# A minibinder against the serine-protein kinase RsbW

The target was RsbW from an unclassified Syntrophorhabdus, possibly a single domain of the protein: MAENIHTLLSMELPAVLESLPAFSARITGCAKEAGFGERKLGAMELAVEEAIVNIVKYSSSSPDSVITATCGTDGSGAFYITIIDSGPPFDPLERDTPDTRAGIDDRPVGGLGIFFIKEMTDGVTYNREAGKNILTIKMKKQ

The starting design was a 90-residue minibinder: HRPLTKEEQIQKENKGLTYFVLYRAMLELAREKDPAKRALLKRGIEILGEGVETEDYAGALNEFLEATAGSEDPFFKKLRRIVEEEMAAQ

Computed backbone of the complex, before any changes:
Amino acid sequence: MAENIHTLLSMELPAVLESLPAFSARITGCAKEAGFGERKLGAMELAVEEAIVNIVKYSSSSPDSVITATCGTDGSGAFYITIIDSGPPFDPLERDTPDTRAGIDDRPVGGLGIFFIKEMTDGVTYNREAGKNILTIKMKKQ
Amino acid sequence: HRPLTKEEQIQKENKGLTYFVLYRAMLELAREKDPAKRALLKRGIEILGEGVETEDYAGALNEFLEATAGSEDPFFKKLRRIVEEEMAAQ
Repeated sequence: MAENIHTLLSMELPAVLESLPAFSARITGCAKEAGFGERKLGAMELAVEEAIVNIVKYSSSSPDSVITATCGTDGSGAFYITIIDSGPPFDPLERDTPDTRAGIDDRPVGGLGIFFIKEMTDGVTYNREAGKNILTIKMKKQ
Repeated sequence: HRPLTKEEQIQKENKGLTYFVLYRAMLELAREKDPAKRALLKRGIEILGEGVETEDYAGALNEFLEATAGSEDPFFKKLRRIVEEEMAAQ
């Protein structure tokens, strides 16, 4: 979405799981300062975790890879998180919807969380542009 | 895109809340070893999963609150508090 987004944070760290706490702390810190409550902060934290874990899984062959994250607000106060990597094209949203009717012992773990993230946030979109995967997560203030 | 009615907005908020609680319960179950807590997690997941299937999110959330009310486990206490506060604000 081509919104007028006021950027609050931009950071770049190695595409490794060890970077996740820093991404999570900085992004949720910005969202907290922007006035988002506990449920929405929790959803955004899970969204960042799922996005980073997926990138690390699919960029595992290049130790020099980086992840760039930005976050900010638009004029309505909605919060945007953009997570960018230079790995091969990978749209995590193209997976099948998880089967919530399956028995709880049969439910897969990992990777399927991005579909749940889409449902617990106000939007998740994917674009491939200029050799980069761009995942955008939106959370409305109300 | 037309604006959502109040009822549609509440339904959308309850949908997001249901998925949030469901996913948190699934993550907790994946790491939990205590049989009693595992059983209650499975019950909660079943309740919320049925709510997703039937699109009765408010009903599922209320049933989750009732089913877990007897647990003093911090995980359930925190989730019940979040659900109660979110629904009360509607």

The site was mostly helical. The target's Leu46, Phe116 and Met120 formed a nonpolar patch bordered by charged residues, including Glu38, Arg39, Glu50, Glu119 and Asp122. The binder laid helix 1 across this patch, while helix 2 reached the target's Arg101, Ile104 and Asp105, and helix 4 met its Glu38 and Arg39.

All structures and outcomes here were computed, and none was measured. Each mutant carried one change to the binder and was compared with the baseline, the best design up to that point.

## Helix 1 on the nonpolar patch

Predicted engagement of the target waned with the Leu22 to His mutant. The binder's Leu22 had rested against the target's Phe116, and His did too, while the binder's Leu27 picked up the target's Val109. The contacts alone did not explain the decline, though a polar imidazole may be a poorer partner for this phenyl ring than a purely nonpolar side chain.

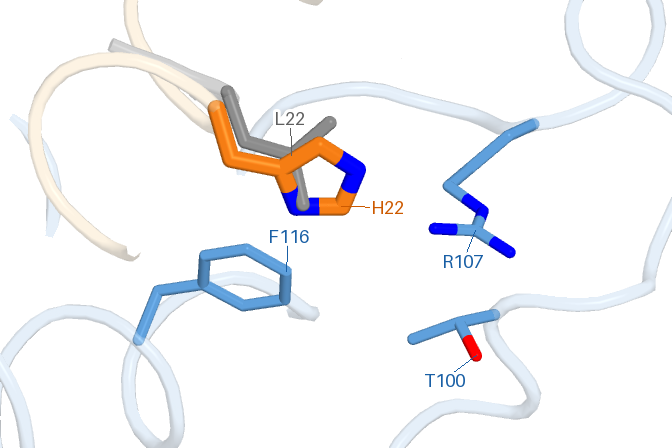
Leu22 to His near the target's Thr100, Arg107 and Phe116, with the old side chain in gray, the new one in orange and target residues in blue. Only one of the repeated predictions is pictured each time, with dashes for its possible hydrogen bonds; the description keeps to bonds found in a majority of the models.

The Phe20 to Met mutant, modelled with the target, appeared to be a far weaker binder. The ring had sat among the target's Arg39, Gly42, Ala43, Leu46 and Met120, whereas the Met version could not be placed reliably. Small residues such as Gly and Ala leave room on a helix surface for a broad ring, and a thin, flexible chain probably filled that space poorly.

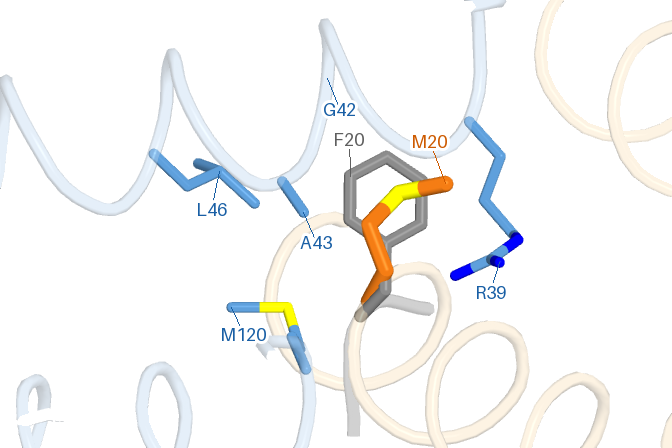
Phe20 to Met with the target's Arg39, Gly42, Ala43, Leu46 and Met120.

## Helix 2 beside the target's Ile104

With Lys42 to Ile in place, predicted binding was about the same as for the baseline. The binder's Lys42 had leaned on the target's Ile104 and formed a salt bridge with its Asp105, but Ile made no lasting contact. These peripheral interactions seemed to contribute little, and the starting design remained the baseline.

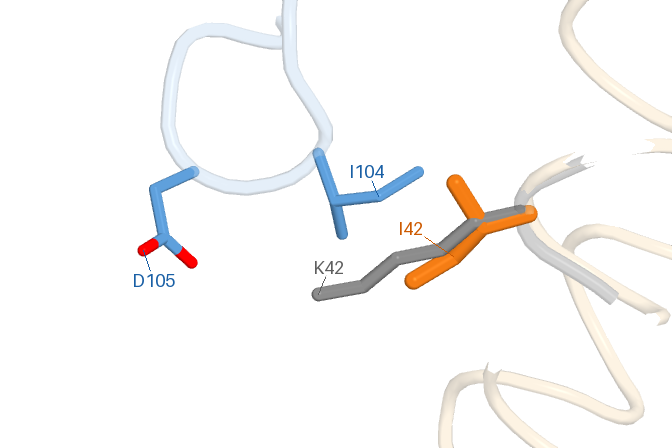
Lys42 to Ile with the target's Ile104 and Asp105.

## Helix 1 around the target's Phe116

Computed engagement fell for the Tyr19 to Trp mutant. Tyr had lain against the target's Phe116 and Glu119, and Trp kept both while extending to Thr100 and Phe115. Touching more of the target was therefore no guarantee of improvement, and the bulky indole may have fitted awkwardly.

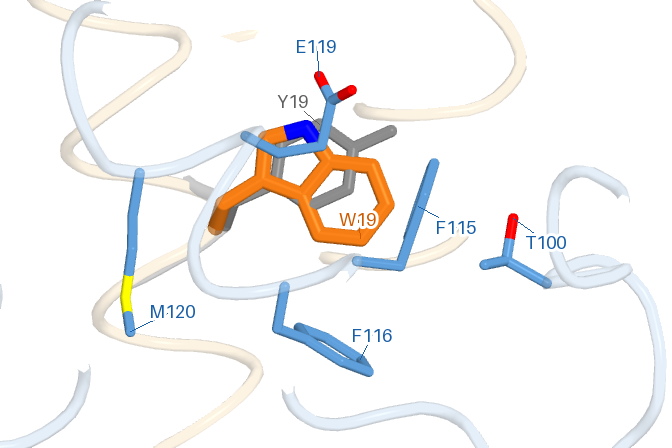
Tyr19 to Trp with the target's Thr100, Phe115, Phe116, Glu119 and Met120.

In the modelled complex, the Tyr19 to Phe mutant looked like a stronger binder, and it became the baseline. Phe retained the target's Phe116 and Glu119 and added Phe115. Elsewhere, the binder's Glu13 gained a salt bridge to the target's Lys40, and the binder's Leu27 met the target's Val109. The Tyr hydroxyl had shown no hydrogen bond to the target, so removing it plausibly let a ring of the same size settle among nonpolar neighbours.

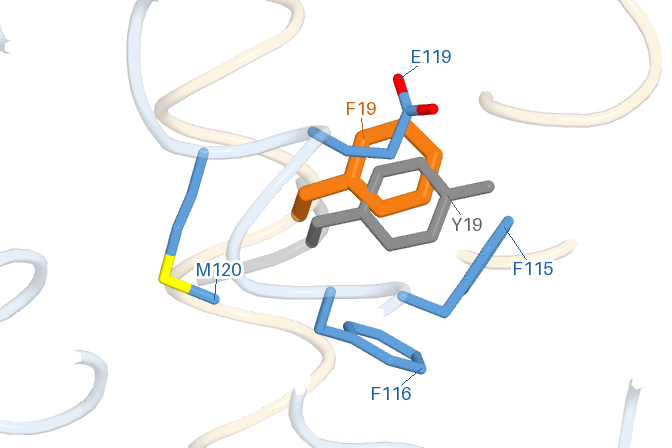
Tyr19 to Phe with the target's Phe115, Phe116, Glu119 and Met120.

With Tyr23 to Arg, binding was predicted to be weaker than for the new baseline. Tyr had contacted the target's Leu46, Val109, Gly113, Phe116 and Met120. Arg kept only Leu46 and Phe116 of these and formed a salt bridge with Glu50. The binder's Arg24 also paired with the target's Glu45, but the binder's Glu13 and Leu27 lost their partners. The new charge pairs apparently could not repay the loss of a well-enclosed ring.

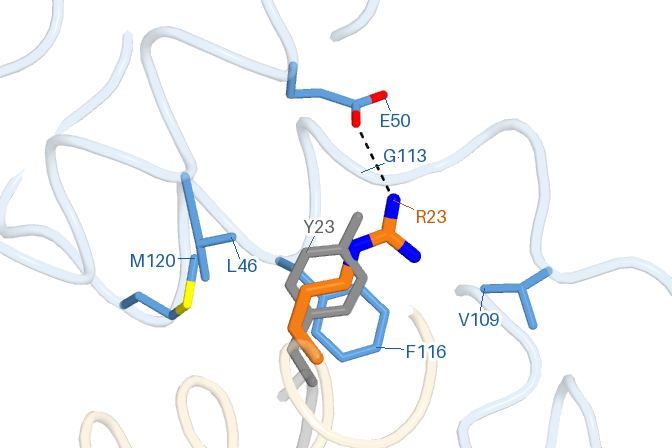
Tyr23 to Arg with the target's Leu46, Glu50, Val109, Gly113, Phe116 and Met120.

The Met26 to Ala mutant was predicted to engage the target less well. Met had reached the target's Arg107 and Phe116, whereas Ala only grazed Ile104, Val109 and Leu112. The binder's Leu29 and Lys42 also came away from the target's Ile104. A methyl group was probably too short to cover this side of the patch.

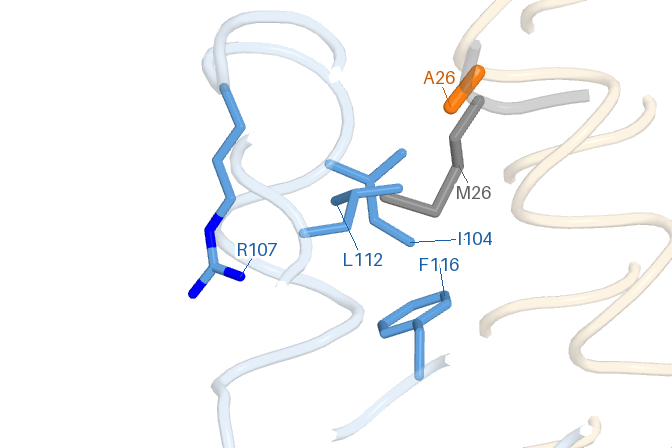
Met26 to Ala with the target's Ile104, Arg107, Leu112 and Phe116.

Modelled with the target, the Phe19 to Leu mutant seemed a much weaker binder. Phe had packed against the target's Phe115, Phe116 and Glu119, and with Leu no dependable arrangement emerged. Together with the Tyr and Trp results, this suggested that nonpolar character was insufficient and that the position suited a flat ring of phenyl size.

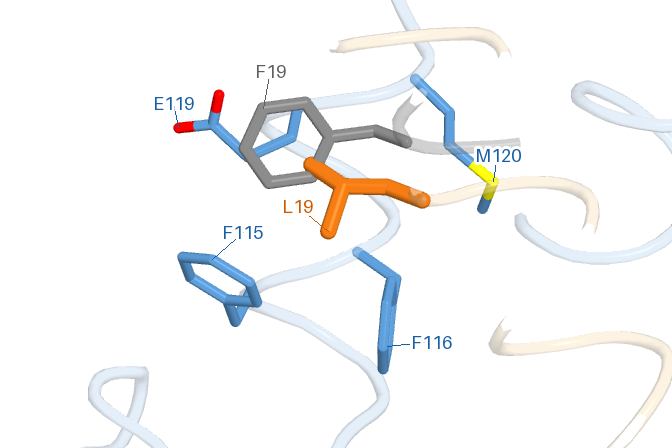
Phe19 to Leu with the target's Phe115, Phe116, Glu119 and Met120.

With Phe20 to Lys in place, expected binding dropped far below the baseline. The ring's seat between the target's Arg39, Leu46 and Met120 gave way to an uncertain docking. Like Met, Lys lacked the shape of the ring, and it would also have brought a positive charge into a largely nonpolar hollow beside an arginine.

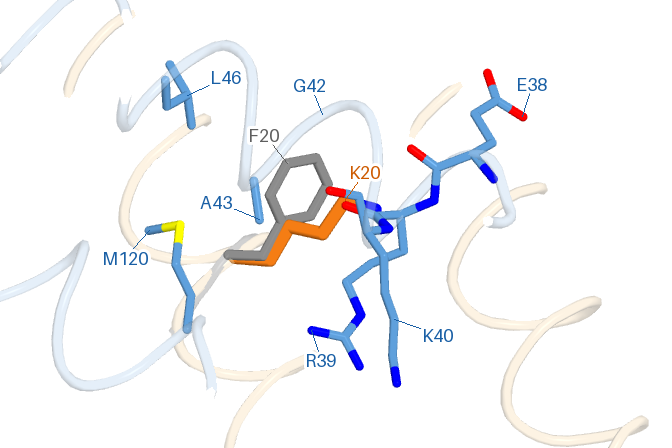
Phe20 to Lys, laid onto the earlier design's pose, with the target's Glu38, Arg39, Lys40, Gly42, Ala43, Leu46 and Met120.

## Helix 4 and the length of helix 1

Predicted engagement weakened with the Glu86 to Ser mutant. This helix 4 Glu had lain along the target's Arg39, which Ser scarcely reached. The binder's Glu13 also lost its salt bridges to the target's Arg39 and Lys40, and the binder's Lys42 left the target's Ile104. An acid near this basic edge probably helped even without a direct salt bridge of its own.

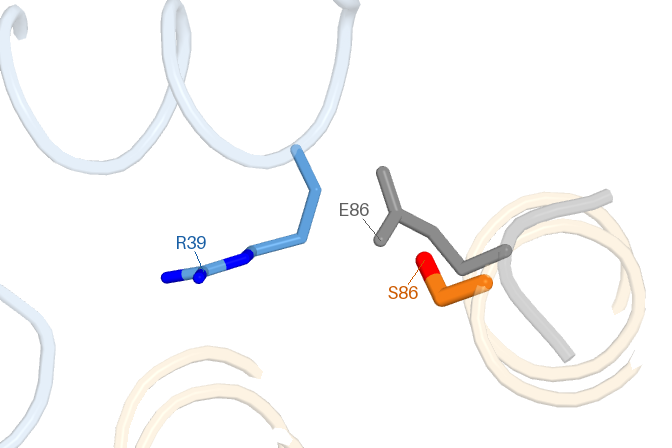
Glu86 to Ser with the target's Arg39.

The Gln9 to Arg mutant seemed no different as a binder in the model. Gln, near the start of helix 1, had only brushed the target's Gln142, and Arg found no stable partner. The binder's Met26 lost the target's Arg107, and its Leu29 and Lys42 lost the target's Ile104, so those outlying contacts appeared dispensable. The change was not kept.

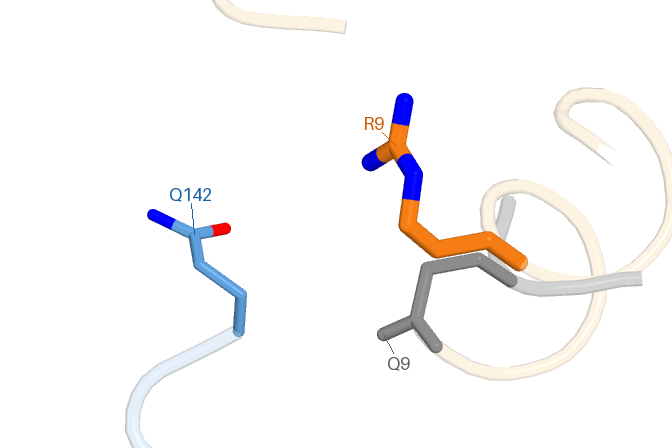
Gln9 to Arg with the target's Gln142.

With Tyr23 to Trp, computed binding was weaker than for the baseline. Trp kept the target's Leu46, Gly113, Phe116 and Met120, gave up Val109 and added Glu50 and Ile117. Salt bridges from the binder's Glu13 and Lys42 to the target's Lys40 and Asp105, respectively, disappeared. The larger ring may have nudged the binder out of its preferred seating.

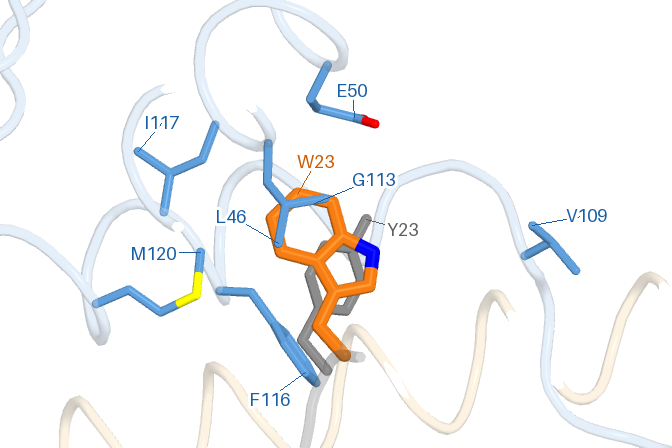
Tyr23 to Trp with the target's Leu46, Glu50, Val109, Gly113, Phe116, Ile117 and Met120.

Expected engagement fell sharply for the Glu86 to Phe mutant. Where Glu had rested on the target's Arg39, Phe left the whole complex without a trustworthy placement. Like Ser, it removed the negative charge, and its bulk at this polar edge may have made matters worse.

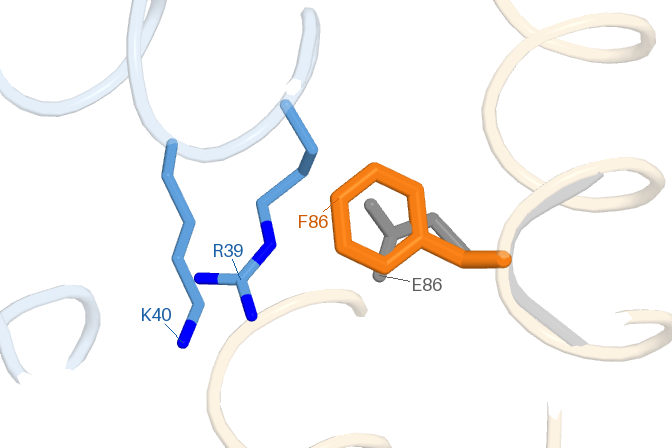
Glu86 to Phe, laid onto the earlier design's pose, with the target's Arg39 and Lys40.

The Tyr23 to Pro mutant, as modelled, appeared to bind far more weakly, and its position on the target was uncertain. Pro could not replace a ring that spanned the target's Leu46, Phe116 and Met120. Having no backbone NH, it probably also distorted the helix that carried most of the interface.

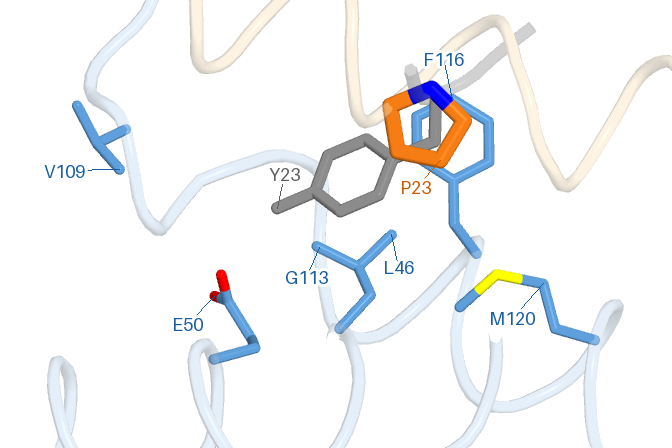
Tyr23 to Pro with the target's Leu46, Glu50, Val109, Gly113, Phe116 and Met120.

With Leu29 to Met in place, predicted binding stayed close to the baseline. Leu had touched the target's Ile104, while Met held no consistent contact. The binder's Met26 also lost the target's Arg107, and its Lys42 lost the target's Asp105. This flank again seemed to matter little, and Leu was retained.

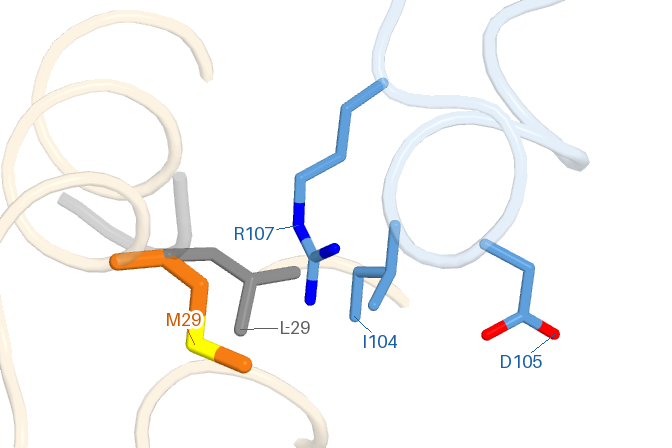
Leu29 to Met with the target's Ile104, Asp105 and Arg107.

Computed engagement intensified with the Glu86 to Asp mutant, which became the baseline. Asp still packed against the target's Arg39 and now formed a salt bridge with it, although the binder's Leu29 and Lys42 slipped off the target's Ile104. Unlike Ser and Phe, Asp preserved the charge, and its shorter chain presumably positioned the carboxylate better than Glu had.

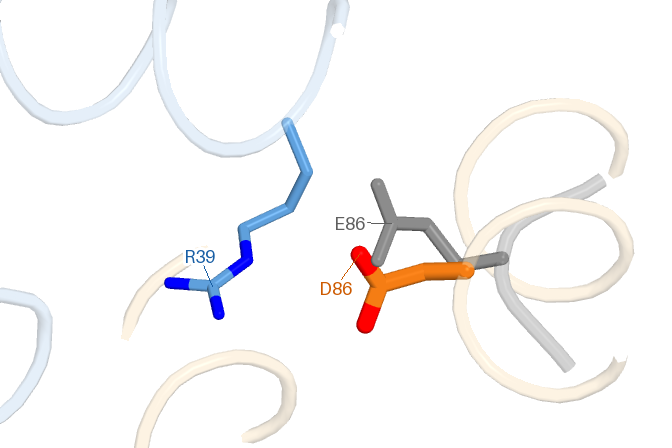
Glu86 to Asp with the target's Arg39.

## The polar rim of the site

In the modelled complex, the Gly16 to Gln mutant looked like a far stronger binder, and it was carried forward. Gly, in helix 1, had made only glancing contact with the target's Arg39, Glu119 and Met120. Gln packed on Met120 and hydrogen-bonded to Arg39, Asp122 and the backbone of Thr121. The binder's Tyr23 also regained a hydrogen bond to the target's Glu50, seen in the starting design. An amide can both donate and accept hydrogen bonds, which probably suited this gap between oppositely charged residues.

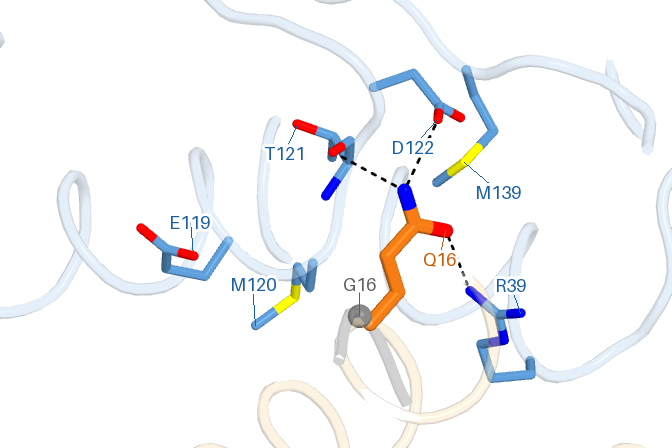
Gly16 to Gln with the target's Arg39, Glu119, Met120, Thr121, Asp122 and Met139.

With Glu53 to Tyr, expected binding was about the same as for the baseline. Both side chains at this helix 2 position lay against the target's Arg101. An acid and a ring can each sit beside an arginine, and neither seemed to have the advantage, so Glu stayed.

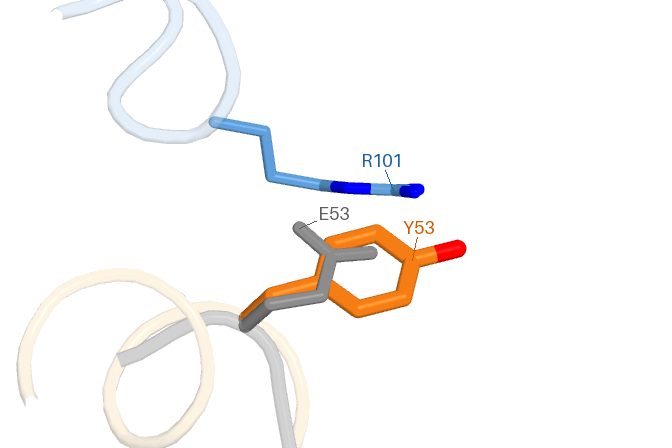
Glu53 to Tyr with the target's Arg101.

Predicted engagement waned with the Gln16 to Ala mutant, and Gln was kept. Ala still touched the target's Met120 but lost the hydrogen bonds to Arg39, Thr121 and Asp122. The binder's Glu13 parted from the target's Lys40, while its Tyr23 and Leu29 gained the target's Leu46 and Ile104, respectively. Since Ala also favors helices more than Gly does, the benefit of Gln probably went beyond helix stabilization and relied on its polar reach.

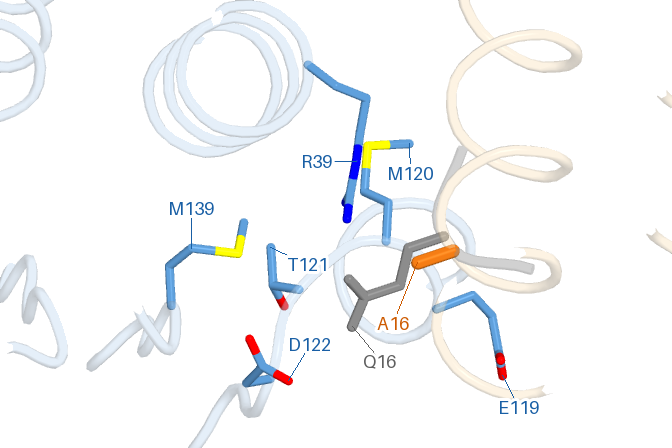
Gln16 to Ala with the target's Arg39, Glu119, Met120, Thr121, Asp122 and Met139.

## What the target wants from a binder

The best design combined Tyr19 to Phe, Glu86 to Asp and Gly16 to Gln. It was predicted to bind far better than the starting design, with a confidently modelled interface: HRPLTKEEQIQKENKQLTFFVLYRAMLELAREKDPAKRALLKRGIEILGEGVETEDYAGALNEFLEATAGSEDPFFKKLRRIVEEDMAAQ

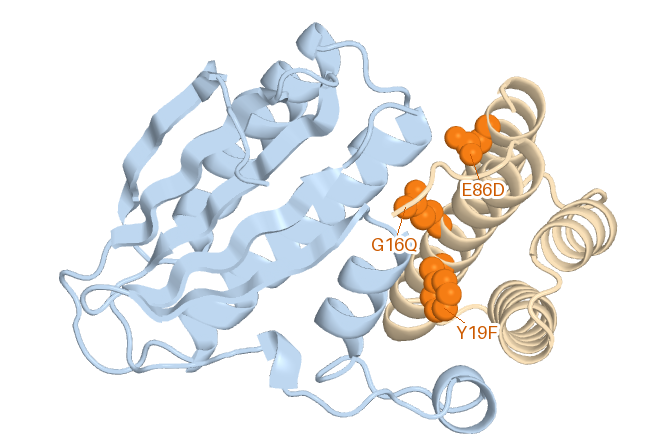
The final complex, with the target in pale blue, the binder in pale orange and side chains that differ from the start as orange spheres.

The predictions favored an unbroken helix 1 presenting closely fitted rings: Phe19 against the target's Phe115 and Phe116, Phe20 over its Gly42 and Ala43, and Tyr23 on its Phe116 and Met120 with a hydrogen bond to Glu50. Beside these, the binder's Leu22 and Met26 supplied nonpolar cover for the target's Phe116.

At the rim, the models preferred Gln at binder position 16, linking the target's Arg39, Thr121 and Asp122, and a short acid at position 86 facing the target's Arg39. Binder positions 9, 29, 42 and 53 tolerated the one substitution tried at each, without gain.

The predictions argued against replacing the binder's rings with nonaromatic residues, enlarging positions 19 or 23 to Trp, or putting Pro in the middle of helix 1. They also disfavored His at 22, Ala at 16 or 26, and loss of the negative charge at 86.